Target, Protein yippee-like At4g27740 from Pentapetalae: MAANKTLPTYFCRNCENPLALGEDLISKKFVGASGPAFMFSHAMNVVVGPKIGRKLITGSYVVADVMCSKCGETLGWKYVETFDLKQRYKEGMFVIEKLKLTKRY

Starting design, a 70-residue minibinder: SQAALARLERDLALMGAAQPFTPRARREYKALMRRFRRQRREGAPVADLMRTVRKIYRLFAPANDKQNGQ

Here is the predicted structure of the unmutated complex.
Amino acid sequence: MAANKTLPTYFCRNCENPLALGEDLISKKFVGASGPAFMFSHAMNVVVGPKIGRKLITGSYVVADVMCSKCGETLGWKYVETFDLKQRYKEGMFVIEKLKLTKRY
Amino acid sequence: SQAALARLERDLALMGAAQPFTPRARREYKALMRRFRRQRREGAPVADLMRTVRKIYRLFAPANDKQNGQ
Repeated sequence: MAANKTLPTYFCRNCENPLALGEDLISKKFVGASGPAFMFSHAMNVVVGPKIGRKLITGSYVVADVMCSKCGETLGWKYVETFDLKQRYKEGMFVIEKLKLTKRY
Repeated sequence: SQAALARLERDLALMGAAQPFTPRARREYKALMRRFRRQRREGAPVADLMRTVRKIYRLFAPANDKQNGQ
């Protein structure tokens, strides 16, 4: 009898700080400054920077930079506020660049 | 709390109505919303409710997938 496959945990690639759970992964189809990025409904062990208005691909948002709490590595951004109902589900969510992550099962 | 869950249900419904879902995705969204409403009525554990919510969020993301990003 095969065991059920567990979801991974995602860690900071630079310092191995745990950052996000696979169960909180919402989409792998985001794009950040370094390329592909993952959106999570929750992140742990992060520092959220100042809120700033920013025009992104899908519209304007209030966002904040997100850094690893252990090593300071820039990870991506948090959506703080949205202005389009189609995009509102993003509020409170974290986008972390794939290059900044490693995963373990 | 019941009040926080009622607000979440309202927000999910508003967001879903705004999405340019394919017919298949809209059917799946409607089924998940019915499950969420039933789970709320029956007092399901929070973990089960949040699992359903995450499935709904996963439908919202692809609706705009070519334009998500920096």

The target site combines an acidic edge (E23, D24), nonpolar side chains (I26, L85, Y89, M93), a basic patch (K86, R88), and loops and strands around V31 and W77. The binder meets it with helices 1 and 3, the loop after helix 1, and its C-terminal tail. All structures and outcomes here come from computational prediction and assessment of the interface, not from measurement. Substitutions always refer to the binder, and each trial modifies the parent sequence, the best design so far.

## Trial 1

What does R58M do in helix 3?

Prediction: It is strongly deleterious in silico. Binder R58 hydrogen-bonds to the backbone of target E23 and L25 and rests against I26, whereas the variant cannot be placed reliably. Methionine's side chain cannot donate those bonds, which probably explains the loss.

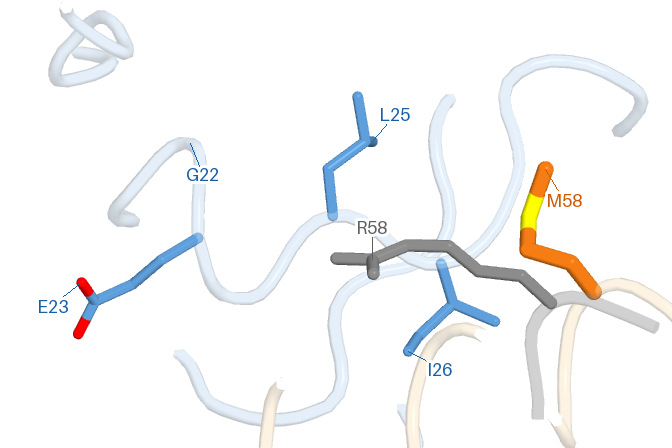
R58M near target G22, E23, L25 and I26, with the old side chain gray, the new one orange and target residues blue. The close-ups each come from a single predicted structure, whose polar contacts are dashed; a bond that most other predictions lack is treated as absent in the text.

## Trial 2

How does D11Y+F60L, spanning helices 1 and 3, fare?

Prediction: A much weaker binder is expected, with no dependable pose. Binder D11 forms a salt bridge with target R88, and binder F60 lies against target Y89. Losing the charge, the aromatic packing or both could be responsible.

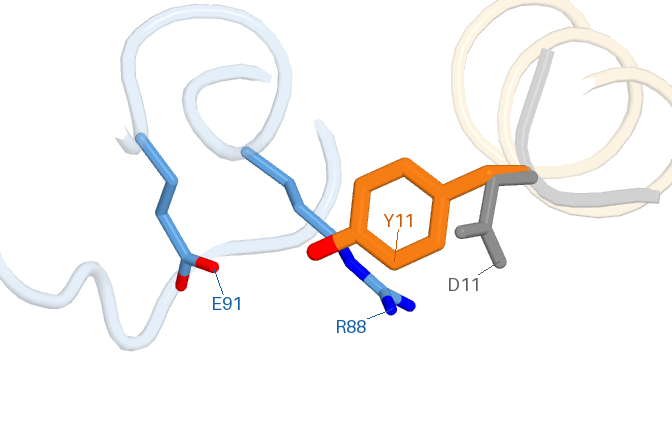
D11Y, overlaid on the parent pose, with target R88 and E91.

## Trial 3

What follows from R54Q+Y57V in helix 3?

Prediction: The pair badly underperforms in silico, and its placement is uncertain. Binder R54 pairs with target D24, bonds to the E23 backbone and touches I26, while binder Y57 covers target I26, Y89 and M93. Glutamine lacks the charge and valine the reach, so either may contribute.

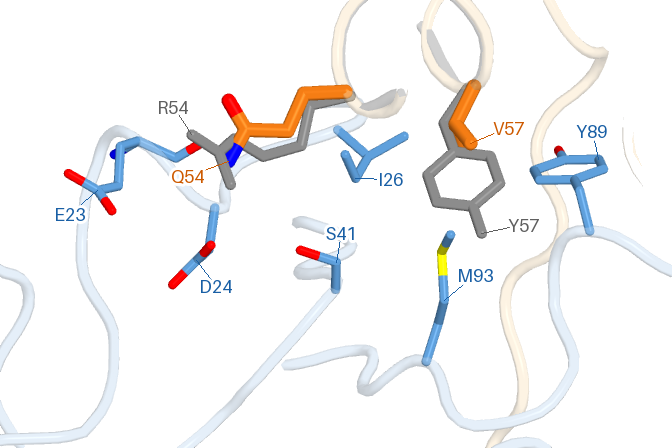
R54Q+Y57V on the parent pose, with target E23, D24, I26, S41, Y89 and M93.

## Trial 4

How does P20Q, in the loop after helix 1, compare?

Prediction: It is predicted to be neutral and is not kept. Binder P20 only grazes target K86, and glutamine finds no lasting partner. Elsewhere, binder G69 gains a backbone hydrogen bond with target V31, without evident net benefit.

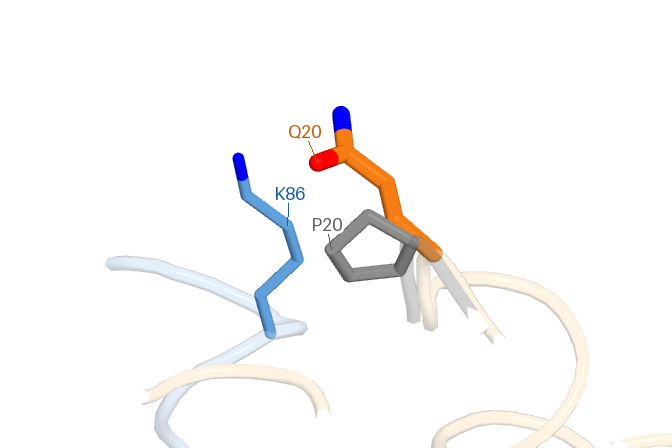
P20Q beside target K86.

## Trial 5

What is the effect of F60Y+A61T in helix 3?

Prediction: The combination is predicted to be highly deleterious. Both original residues press against target Y89, and the variant has no convincing pose. An added hydroxyl or a branched threonine may crowd this nonpolar contact.

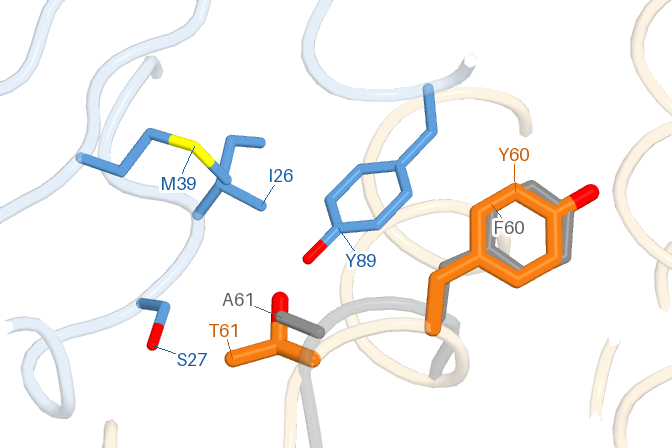
F60Y+A61T on the parent pose, with target I26, S27, M39 and Y89.

## Trial 6

How does helix 3 respond to R54I+Y57H?

Prediction: Far weaker binding is expected, and no reliable complex emerges. Isoleucine cannot keep the salt bridge to target D24, and histidine offers target I26, Y89 and M93 a smaller, more polar ring. Their effects cannot be separated.

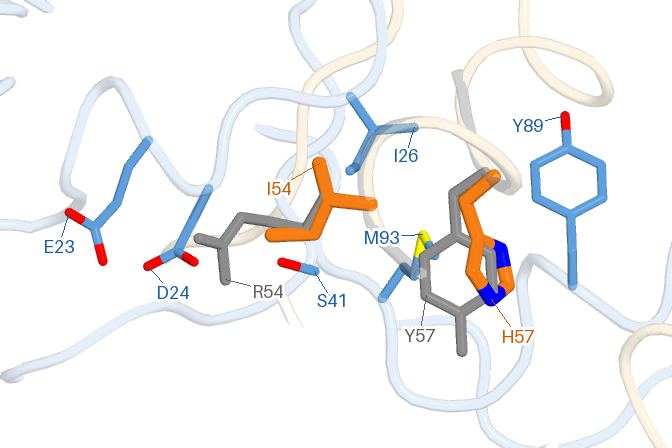
R54I+Y57H on the parent pose, with target E23, D24, I26, S41, Y89 and M93.

## Trial 7

What happens with L14Y in helix 1?

Prediction: It underperforms severely in silico. Binder L14 merely brushes target L85, so its contacts do not explain why the variant lacks a credible pose. A bulky ring might disturb the binder's own packing.

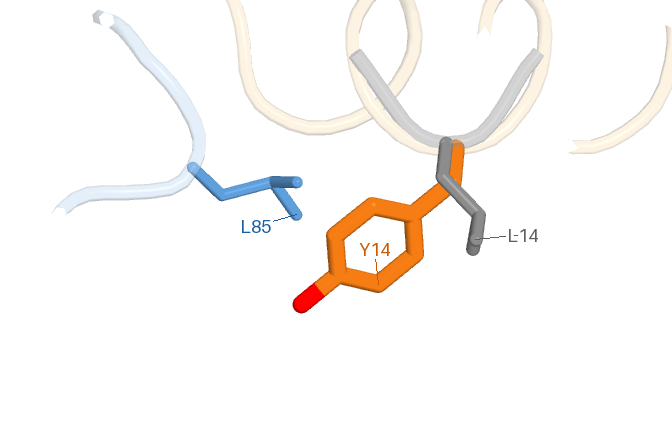
L14Y on the parent pose, beside target L85.

## Trial 8

Where does A18E+Y57L, in helices 1 and 3, leave the design?

Prediction: It is expected to bind much more weakly, with its position unresolved. Binder A18 sits against target L85, a nonpolar neighbor that may suit glutamate poorly. Leucine also removes the ring facing target I26, Y89 and M93.

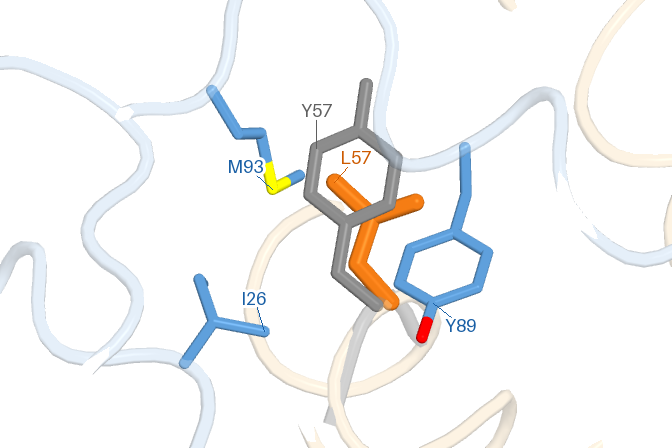
Y57L on the parent pose, with target I26, Y89 and M93.

## Trial 9

What comes of R58Y+N68Y, in helix 3 and the tail?

Prediction: A large deleterious effect is predicted, with no trustworthy pose. The arginine that bonds to the backbone of target E23 and L25 is gone, which may suffice, as in trial 1. The effect of enlarging binder N68, which touches target F30, remains unknown.

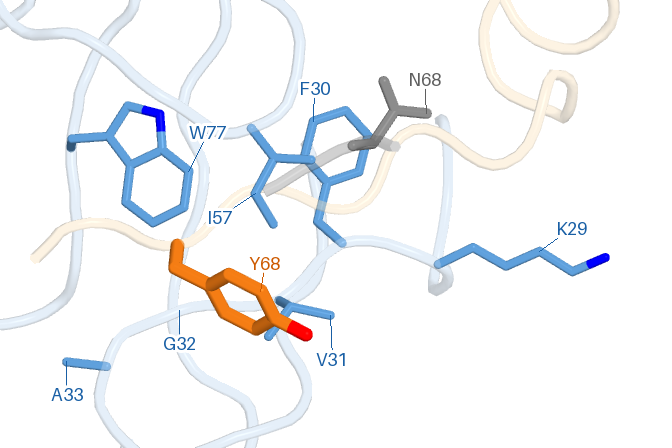
N68Y on the parent pose, with target K29, F30, V31, G32, A33, I57 and W77.

## Trial 10

How does L14F+A18Q in helix 1 perform?

Prediction: It greatly underperforms in silico. Both original side chains lie near target L85, and the variant's placement is doubtful. Both replacements are larger, so crowding is plausible.

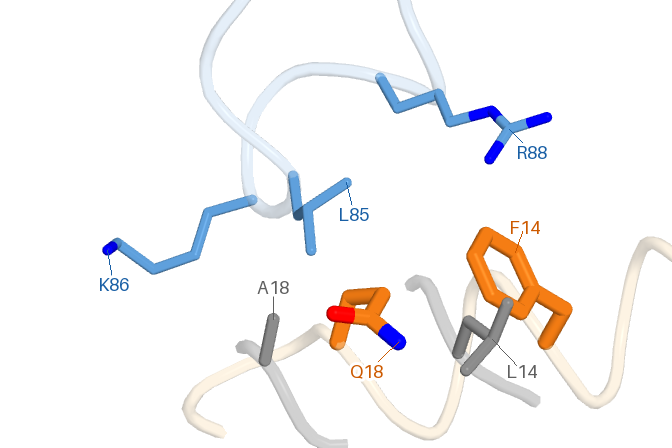
L14F+A18Q with target L85, K86 and R88.

## Trial 11

What does Y57W do in helix 3?

Prediction: It outperforms in silico and becomes the parent sequence. Like tyrosine, binder W57 contacts target I26 and M93, but it touches S41 in place of Y89. The broader indole ring probably covers this largely nonpolar surface more fully.

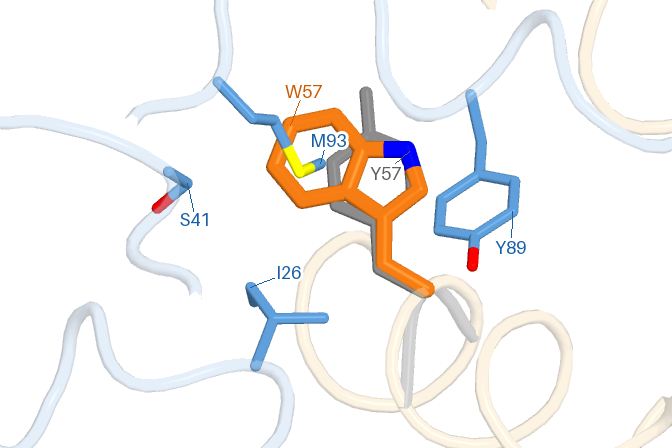
Y57W with target I26, S41, Y89 and M93.

## Trial 12

How does W57L compare at the same position?

Prediction: Leucine is predicted to be strongly deleterious, so W57 stays. Packing against target I26, S41 and M93 gives way to an uncertain pose. Along with the earlier valine, histidine and leucine variants, this isolated change suggests that the position needs a large aromatic ring.

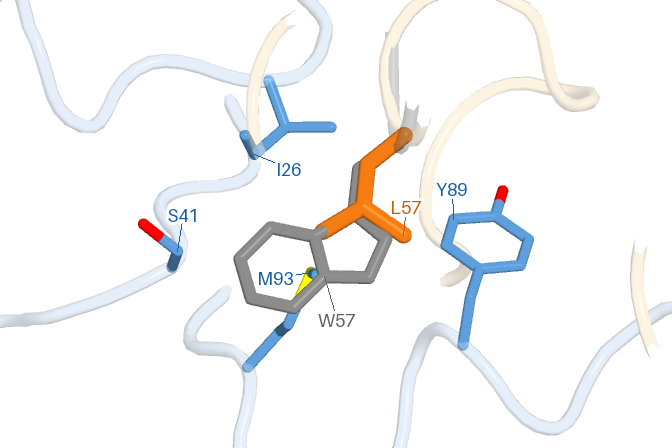
W57L on the parent pose, with target I26, S41, Y89 and M93.

## Trial 13

What is the effect of R26L in helix 2?

Prediction: Binding is expected to stay about the same, and the parent sequence stands. Neither side chain at binder position 26 consistently reaches the target, which likely explains the indifference.

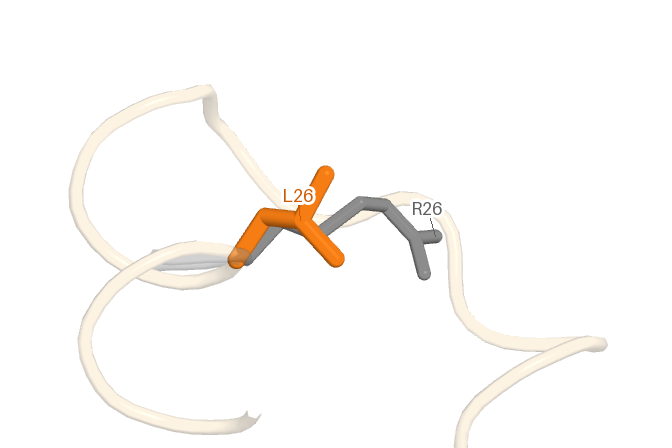
R26L, with no target residue close enough to draw.

## Trial 14

How does the tail respond to G69Y?

Prediction: The substitution is neutral in silico and is not carried forward. The residue's backbone hydrogen bond moves from target I57 to V31, and the new ring meets V31 and W77. Binder D65 gains a salt bridge with target K29, binder Q67 shifts from target V31 to T58, and binder N68 loses its backbone bond to target V31. The tail seems to trade one arrangement for a comparable one.

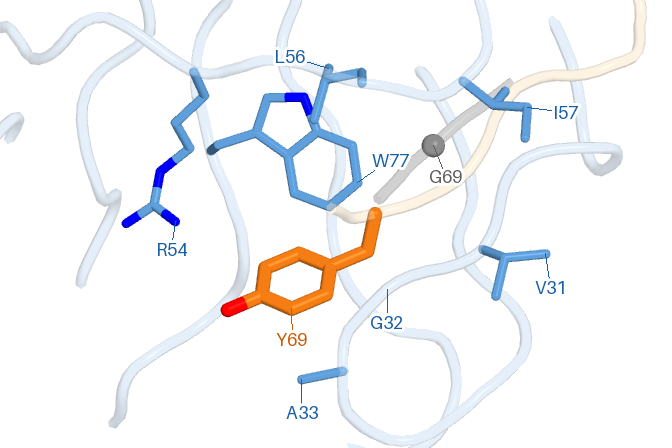
G69Y with target V31, G32, A33, R54, L56, I57 and W77.

## Trial 15

What follows from R54V+N68T, in helix 3 and the tail?

Prediction: This should be a far weaker binder, according to the computation, and no clear pose emerges. In the parent, binder R54 forms salt bridges with target E23 and D24, while binder N68 touches target F30 and hydrogen-bonds to V31 and K90. Losing the positive charge is a plausible cause, though threonine may contribute.

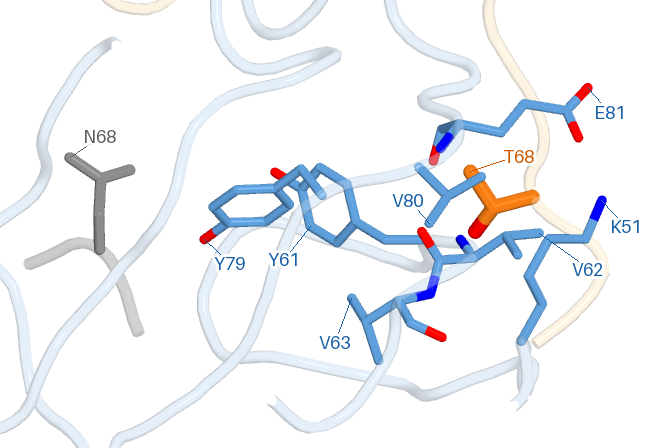
N68T on the parent pose, with target K51, Y61, V62, V63, Y79, V80 and E81.

## Trial 16

How does R58Y+Q70V, in helix 3 and at the C-terminus, fare?

Prediction: It underperforms by a wide margin in silico and cannot be positioned with confidence. Tyrosine is unlikely to reproduce the bonds from binder R58 to target E23 and L25. Binder Q70 hydrogen-bonds to target V31 and A33 and touches G32 and W77, so valine may carry its own cost.

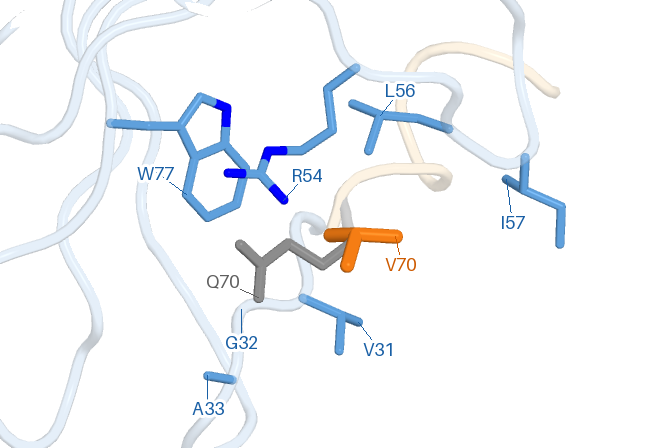
Q70V with target V31, G32, A33, R54, L56, I57 and W77.

## Trial 17

What happens with M15Q+P62A, in helices 1 and 3?

Prediction: The pair is predicted to be highly beneficial and joins the parent sequence. Binder Q15 lies against target R88 and Y89, as methionine does, and position 62 has no stable target contact before or after. Binder Q19 gains packing against target K86, and binder Q70 a backbone hydrogen bond to target T58. Meanwhile, binder Q67 and N68 release target V31, and N68 also loses target K90.

These exchanges do not clearly explain so large a gain. Replacing proline may steady helix 3, or polar glutamine may better suit the surroundings of target R88, but neither substitution is tested alone.

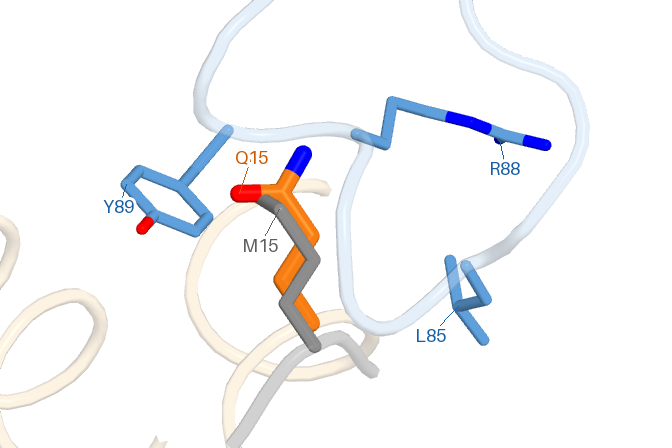
M15Q with target L85, R88 and Y89.

## The resulting design

The best design carries M15Q+Y57W+P62A, has a confidently modelled interface, and far outperforms the starting design in silico.

Final sequence: SQAALARLERDLALQGAAQPFTPRARREYKALMRRFRRQRREGAPVADLMRTVRKIWRLFAAANDKQNGQ

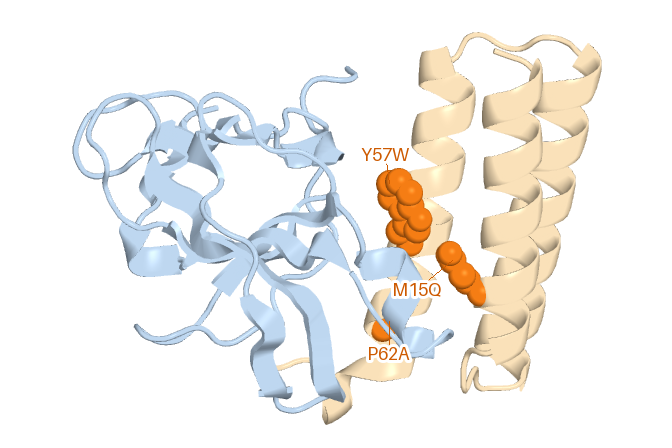
The final complex, with the target pale blue, the binder pale orange and side chains that differ from the start as orange spheres.

The predictions favor an interface built on binder helix 3. Position 57 prefers a large aromatic, with tryptophan the best tried, lying over target I26, S41, Y89 and M93 in the final model. Binder R58 supplies hydrogen bonds to the target backbone. Binder R54 complements the acidic edge, and aromatic F60 and small A61 fit against target Y89, although evidence for these positions comes only from paired substitutions.

The predictions also favor binder Q15 together with A62, and retaining L14 and a small A18 near target L85. They disfavor removing either interface arginine, shrinking position 57 or placing a ring at position 14. Binder positions 20, 26 and 69 tolerate the substitutions tried, without predicted gain.